Side-chain swaps in a nanobody against a MoaD/ThiS family protein

The target was a MoaD/ThiS family protein from Gammaproteobacteria: MPKVKITSNLHRFFPILADDNLNLAGQSVSEVIQNIEKLAPGFTNYIMDERGAVRRHVVICIDEEFIVDRKNLSDKITEANTLYVFQALTGG

The starting nanobody, numbered sequentially along its chain, was: QVQLQESGGGLVQPGGSLRLSCAASGDTSRYIFMGWYRQSPGKQRELVATIGRKGSEEHVYSVKGRFTISRENAKNAWYLQMNSLKPEDTGVYYCHAVNRKMRISWGQGTQVTVSS

All structures and binding effects here were computed predictions, not experimental measurements.

The first round put valine in place of the binder's Ile32, a CDR1 residue resting against the target's Tyr84. The swap was predicted to weaken binding, and no reliable complex emerged. Valine, one carbon shorter, may have reached the ring less well. The starting design remained the reference, the best so far and the basis for further swaps.

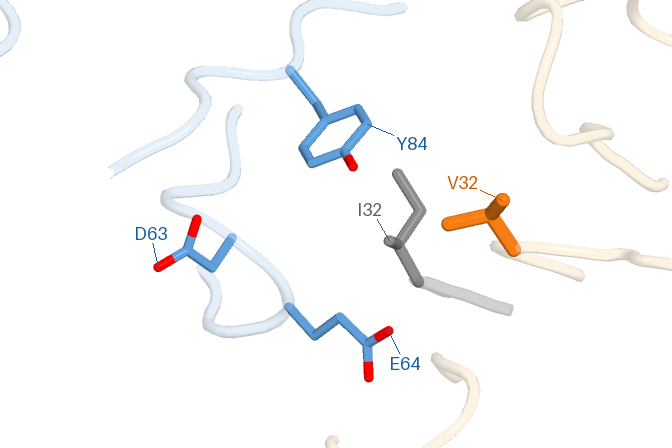
Valine in place of Ile32 near Asp63, Glu64 and Tyr84, with the old side chain gray, the new one orange and target residues blue. In every panel, a dashed line is a polar contact in that particular model; the text follows the consensus of the predictions, so the two can differ.

Next came isoleucine in place of Phe33, whose CDR1 ring lay against the target's Val59, Cys61, Phe66 and Phe86. This came out behind in the prediction, with the binder's placement uncertain. A branched chain probably covered this hydrophobic patch less well than a flat ring.

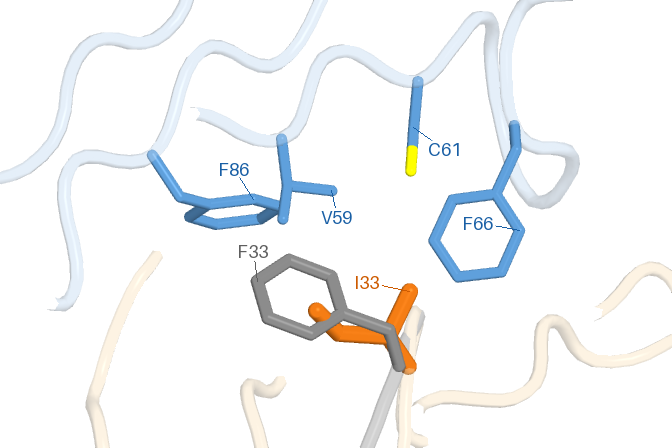
Isoleucine in place of Phe33, with target Val59, Cys61, Phe66 and Phe86.

Round three tried glycine in place of Lys54 in CDR2, which touched the target's Glu64 and formed a salt bridge with Glu65. The modelled interface improved, and this became the reference. Gly54 made a backbone-to-backbone hydrogen bond with Glu64, while the binder's Ser56 newly leaned on the target's Phe66 and hydrogen-bonded to its backbone. Glycine's flexibility may have let the loop settle closer, outweighing the lost salt bridge.

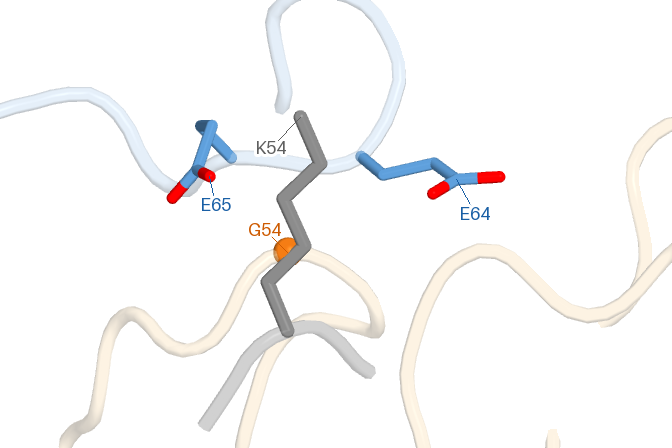
Glycine in place of Lys54, with target Glu64 and Glu65.

Round four combined tryptophan in place of Glu57 with isoleucine in place of Glu58, both in CDR2. Glu57 had grazed the target's Phe66, and Glu58 had rested on it. The predicted loss was large. With no dependable model of the complex, neither swap could be singled out.

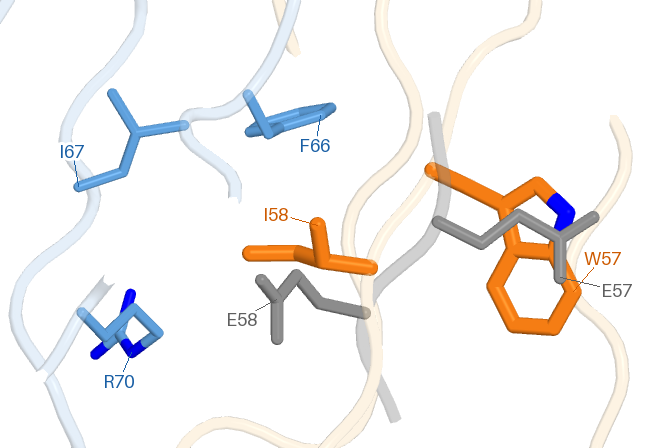
Tryptophan in place of Glu57 and isoleucine in place of Glu58, with target Phe66, Ile67 and Arg70.

In CDR3, alanine was then tried in place of Val98, which sat against the target's Phe86. This was computed to be strongly unfavorable and left the binding arrangement unresolved. Removing two methyl groups probably loosened the fit around the ring.

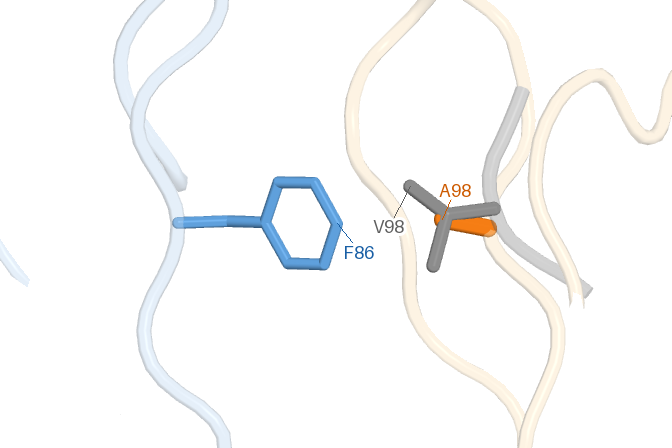
Alanine in place of Val98, with target Phe86.

Round six put tyrosine in place of the binder's Glu58, still lying on the target's Phe66. The design came out far behind in the prediction. It yielded no trustworthy complex, so contacts offered no explanation.

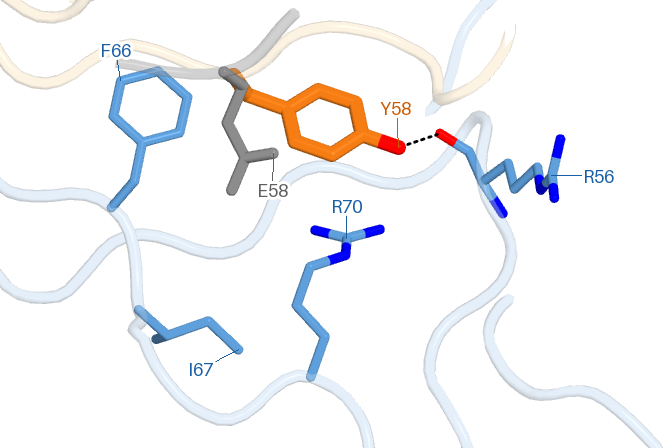
Tyrosine in place of Glu58, with target Arg56, Phe66, Ile67 and Arg70.

Round seven paired tyrosine in place of Glu58 with leucine in place of Ile32, where the old residues touched the target's Phe66 and Tyr84, respectively. The pair was predicted to strengthen binding and entered the reference. Leu32 kept the Tyr84 contact. Tyr58 nestled against the target's Arg56, Phe66 and Arg70, hydrogen-bonding to Arg70 and the Arg56 backbone, and the binder's Glu46 gained a salt bridge with Arg56. Since tyrosine alone had fared poorly, leucine perhaps permitted a seating that used both its ring and its hydroxyl. Leucine alone was not tested.

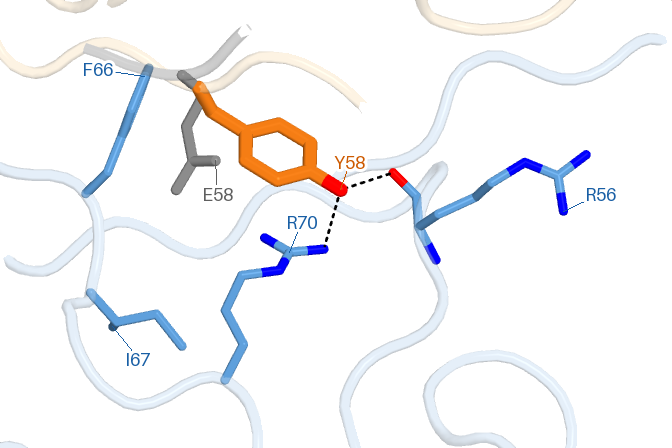
Tyrosine in place of Glu58, one of the two swaps, with target Arg56, Phe66, Ile67 and Arg70.

Phenylalanine in place of Ile51 followed, at a CDR2 position that only brushed the target's Phe66. The modelled interface deteriorated sharply, and the binder had no convincing placement. The larger ring may have disturbed the base of the loop.

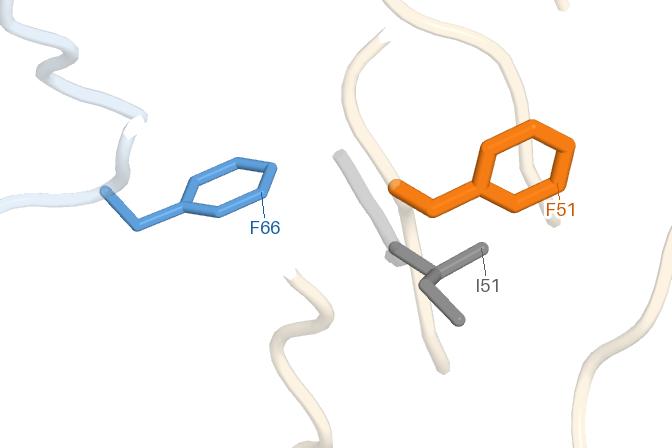
Phenylalanine in place of Ile51, with target Phe66.

Round nine placed valine at the binder's Phe33, which covered the target's Val59, Cys61, Phe66 and Phe86. The result was a large predicted loss, without a reliable complex. Like isoleucine, valine probably left too much of the patch uncovered.

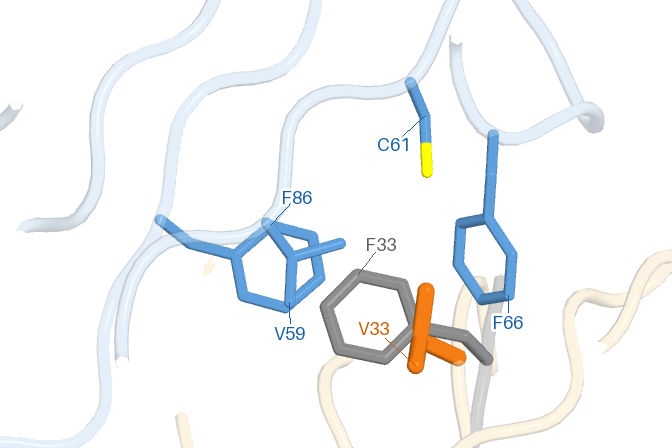
Valine in place of Phe33, with target Val59, Cys61, Phe66 and Phe86.

Round ten tried aspartate in place of Ser56 in CDR2. The serine touched the target's Phe66 and hydrogen-bonded to its backbone and to Glu65. The swap was computed to be unfavorable. Aspartate kept the Phe66 contacts but brought negative charge beside Glu65, a likely source of repulsion. The binder also lost the Gly54 hydrogen bond and the Glu46 salt bridge.

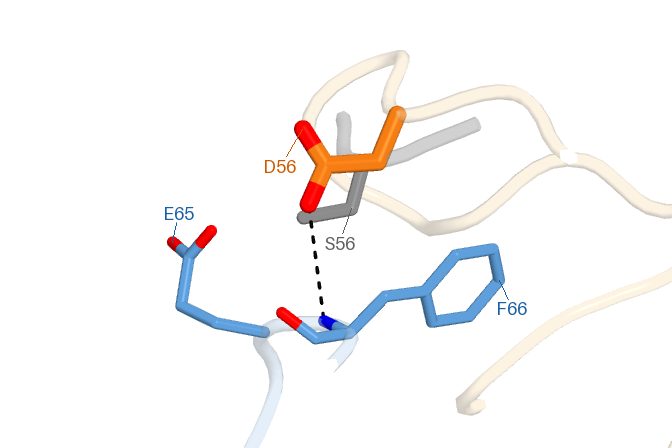
Aspartate in place of Ser56, with target Glu65 and Phe66.

Phenylalanine was next put in place of the binder's Val98, beside the target's Phe86. This was predicted to weaken binding greatly. The new ring reached Thr7 as well as Phe86, but the binder's Phe33 shifted from the target's Val59 toward Tyr84, its Leu47 left the target's His57, and its Glu46 salt bridge disappeared. The extra bulk apparently pushed the binder out of register.

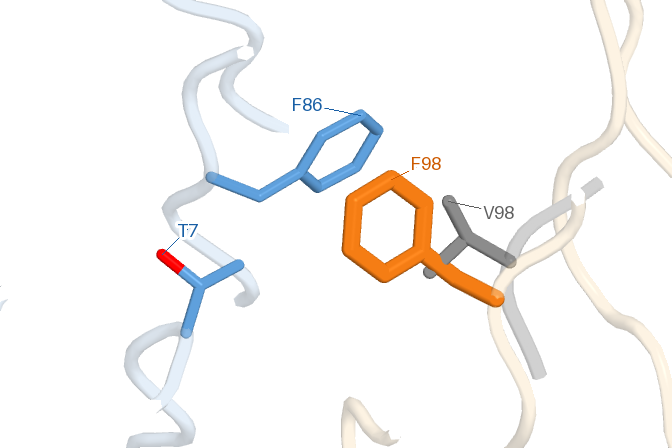
Phenylalanine in place of Val98, with target Thr7 and Phe86.

Round twelve combined leucine in place of Phe33, on its hydrophobic patch, with valine in place of Met102, a CDR3 residue lying across the target's Thr7, Tyr84 and Phe86. The pair came out far behind in the prediction, with no credible complex. Both swaps shrank well-packed side chains, and either could have been responsible.

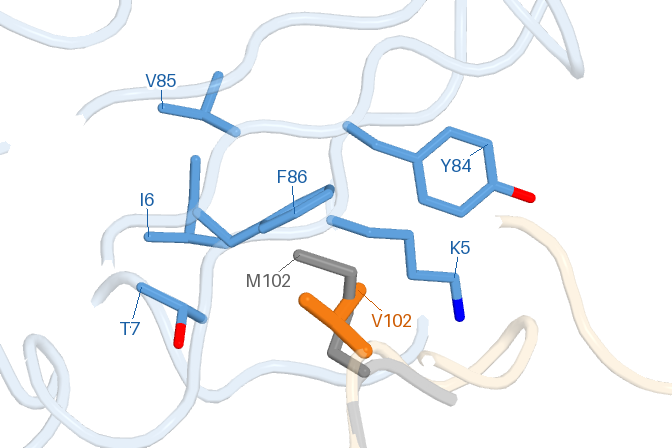
Valine in place of Met102, one of the two swaps, with target Lys5, Thr7, Tyr84 and Phe86.

Round thirteen introduced glutamate in place of Lys101, a CDR3 residue with no consistent target contact. A predicted gain made this the new reference. Glu101 only skimmed the target's Lys5, but the backbone of the binder's Arg100 gained a hydrogen bond to that lysine. Reversing the charge plausibly eased the loop's approach to a positive neighbor.

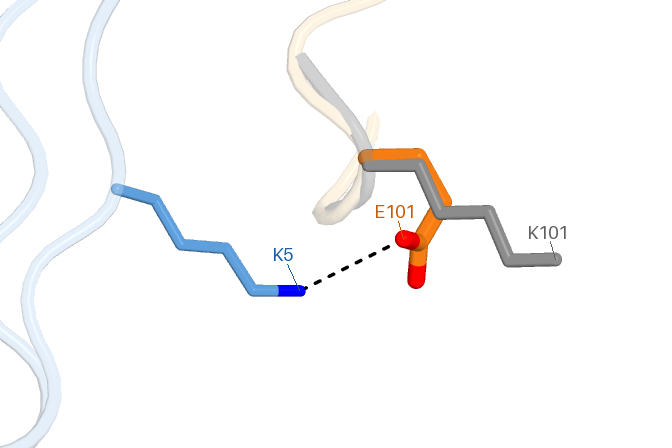
Glutamate in place of Lys101, with target Lys5.

Tyrosine in place of Phe33 was then tried with leucine in place of Met102. The old binder residues shared the target's Phe86, with Phe33 also reaching Val59, Cys61 and Phe66, and Met102 reaching Thr7 and Tyr84. The modelled interface deteriorated severely, leaving the arrangement uncertain. A buried hydroxyl or the loss of methionine's pliable chain might explain this, but the two were not separated.

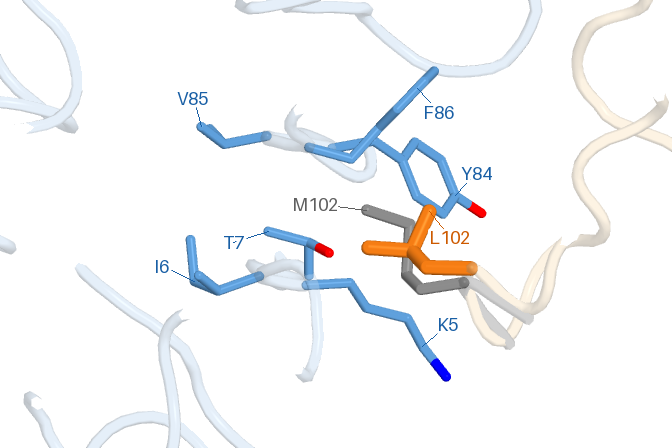
Leucine in place of Met102, one of the two swaps, with target Lys5, Thr7, Tyr84 and Phe86.

Round fifteen put phenylalanine in place of Leu32, which now touched the target's Glu64 and Tyr84, and serine in place of Gly55, a CDR2 residue without lasting contacts. This was computed to be highly unfavorable, and no dependable complex formed. Either crowding at position 32 or a stiffer CDR2 was a possible cause.

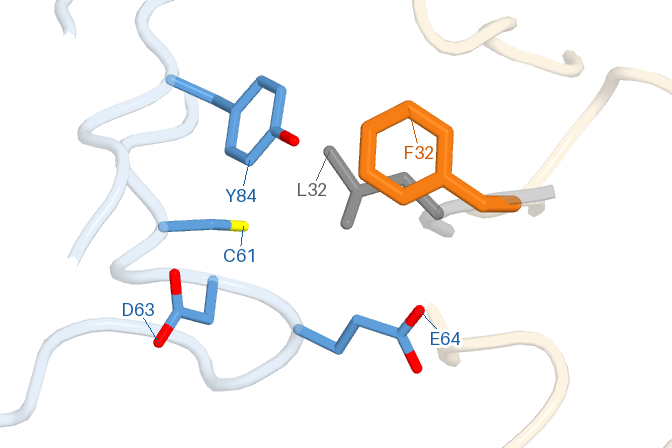
Phenylalanine in place of Leu32, one of the two swaps, with target Cys61, Asp63, Glu64 and Tyr84.

Glutamate then went in place of Ile104 in CDR3, which rested on the target's Phe86 and Ala88. A large predicted loss followed. Glutamate merely grazed Asn9, Gln87, Ala88 and Leu89. Although the binder's Leu47 and His96 gained contacts, its Phe33 lost the target's Val59 and its Arg53 stopped resting on Glu64. A charged group probably suited this nonpolar spot poorly.

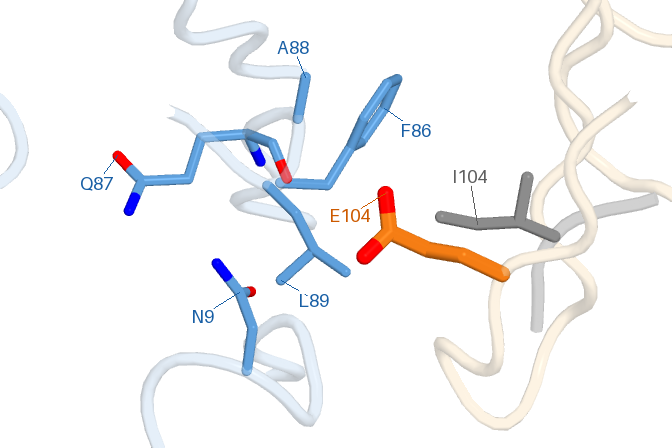
Glutamate in place of Ile104, with target Asn9, Phe86, Gln87, Ala88 and Leu89.

Round seventeen tried alanine in place of Gly52 in CDR2, which lightly touched the target's Glu64 and Phe66. It came out ahead in the prediction and joined the reference. Ala52 fitted against Glu65 and Phe66, while the binder's Ser56 traded its packing on Glu65 for a hydrogen bond from its backbone. The added methyl group probably filled a small gap.

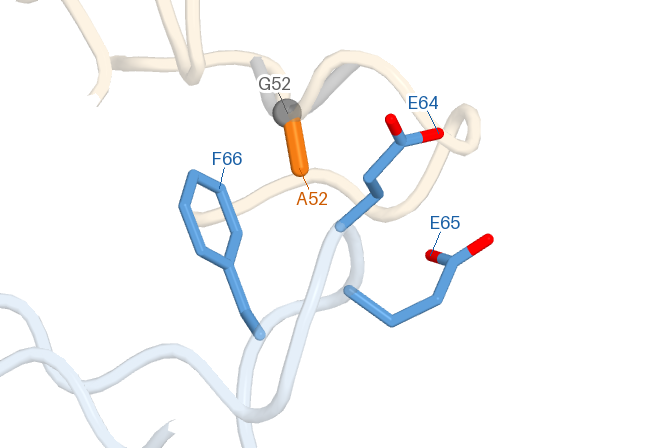
Alanine in place of Gly52, with target Glu64, Glu65 and Phe66.

Round eighteen revisited alanine in place of Val98, still against the target's Phe86, in the updated reference. It was predicted to weaken binding substantially. Alanine kept that contact and the binder's Leu32 gained it, but Tyr58 lost its packing on the target's Arg56 and its hydrogen bond to Arg70, and Leu47 left His57. Valine's size seemed to keep distant contacts aligned.

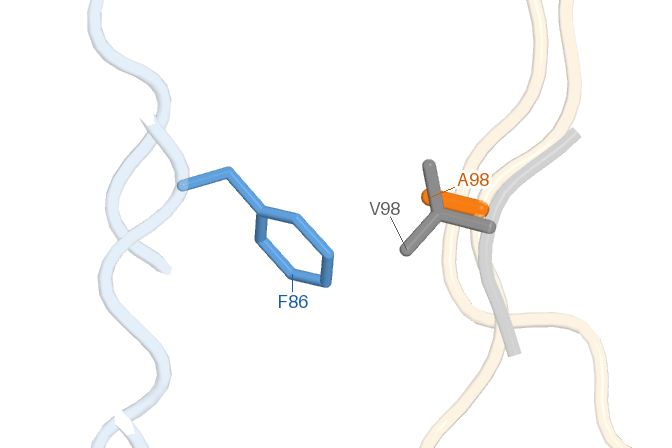
Alanine in place of Val98, with target Phe86.

Round nineteen put lysines in place of Arg53 in CDR2 and Arg100 in CDR3. Both arginines touched the target's Glu64 and formed salt bridges with it, and the Arg100 backbone bonded to Lys5. Predicted binding was essentially unchanged, so the reference stood. Both bridges and the backbone bond survived, although Lys100 no longer leaned on Glu64, suggesting that charge mattered more than shape.

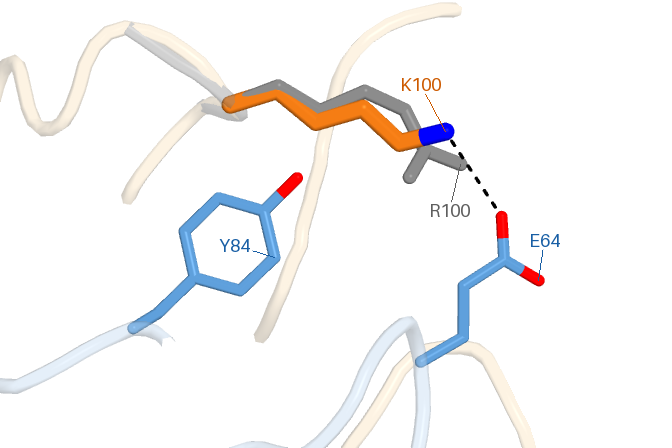
Lysine in place of Arg100, one of the two swaps, with target Glu64 and Tyr84.

The best design came from round seventeen and carried Leu32, Ala52, Gly54, Tyr58 and Glu101. It came out far ahead of the start in the prediction, with a confidently modelled interface: QVQLQESGGGLVQPGGSLRLSCAASGDTSRYLFMGWYRQSPGKQRELVATIARGGSEYHVYSVKGRFTISRENAKNAWYLQMNSLKPEDTGVYYCHAVNREMRISWGQGTQVTVSS

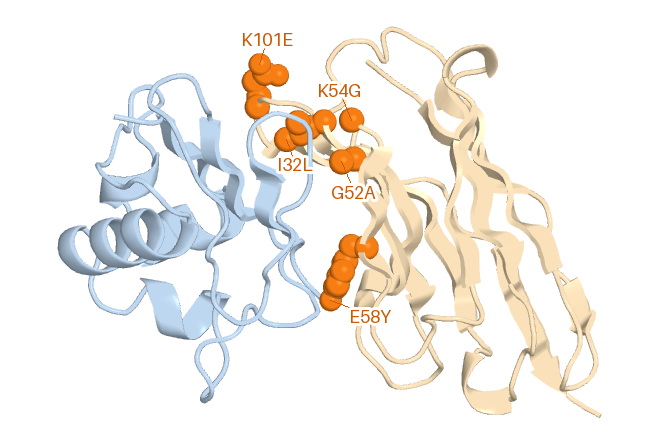
The whole final complex, with the target pale blue, the binder pale orange and side chains differing from the start as orange spheres.

The predictions favored a closely fitted hydrophobic core over the target's Val59, Cys61, Phe66, Tyr84 and Phe86. On the binder, this meant phenylalanine at 33, medium-sized valine at 98 and nonpolar isoleucine at 104. Met102 also covered this face, though it was never varied alone. Leucine at 32 was favored together with tyrosine at 58, which reached the target's Arg56 and Arg70.

Around the target's Glu64 and Glu65, the predictions favored a close-lying CDR2 with alanine at 52, glycine at 54 and neutral, hydrogen-bonding serine at 56. Either arginines or lysines served at 53 and 100, and glutamate was preferred at 101, near the target's Lys5. The swaps to avoid, by these predictions, were smaller aliphatic residues at 33, shrinking or enlarging Val98, a bulky ring at 51, and negative charge at 56 or 104.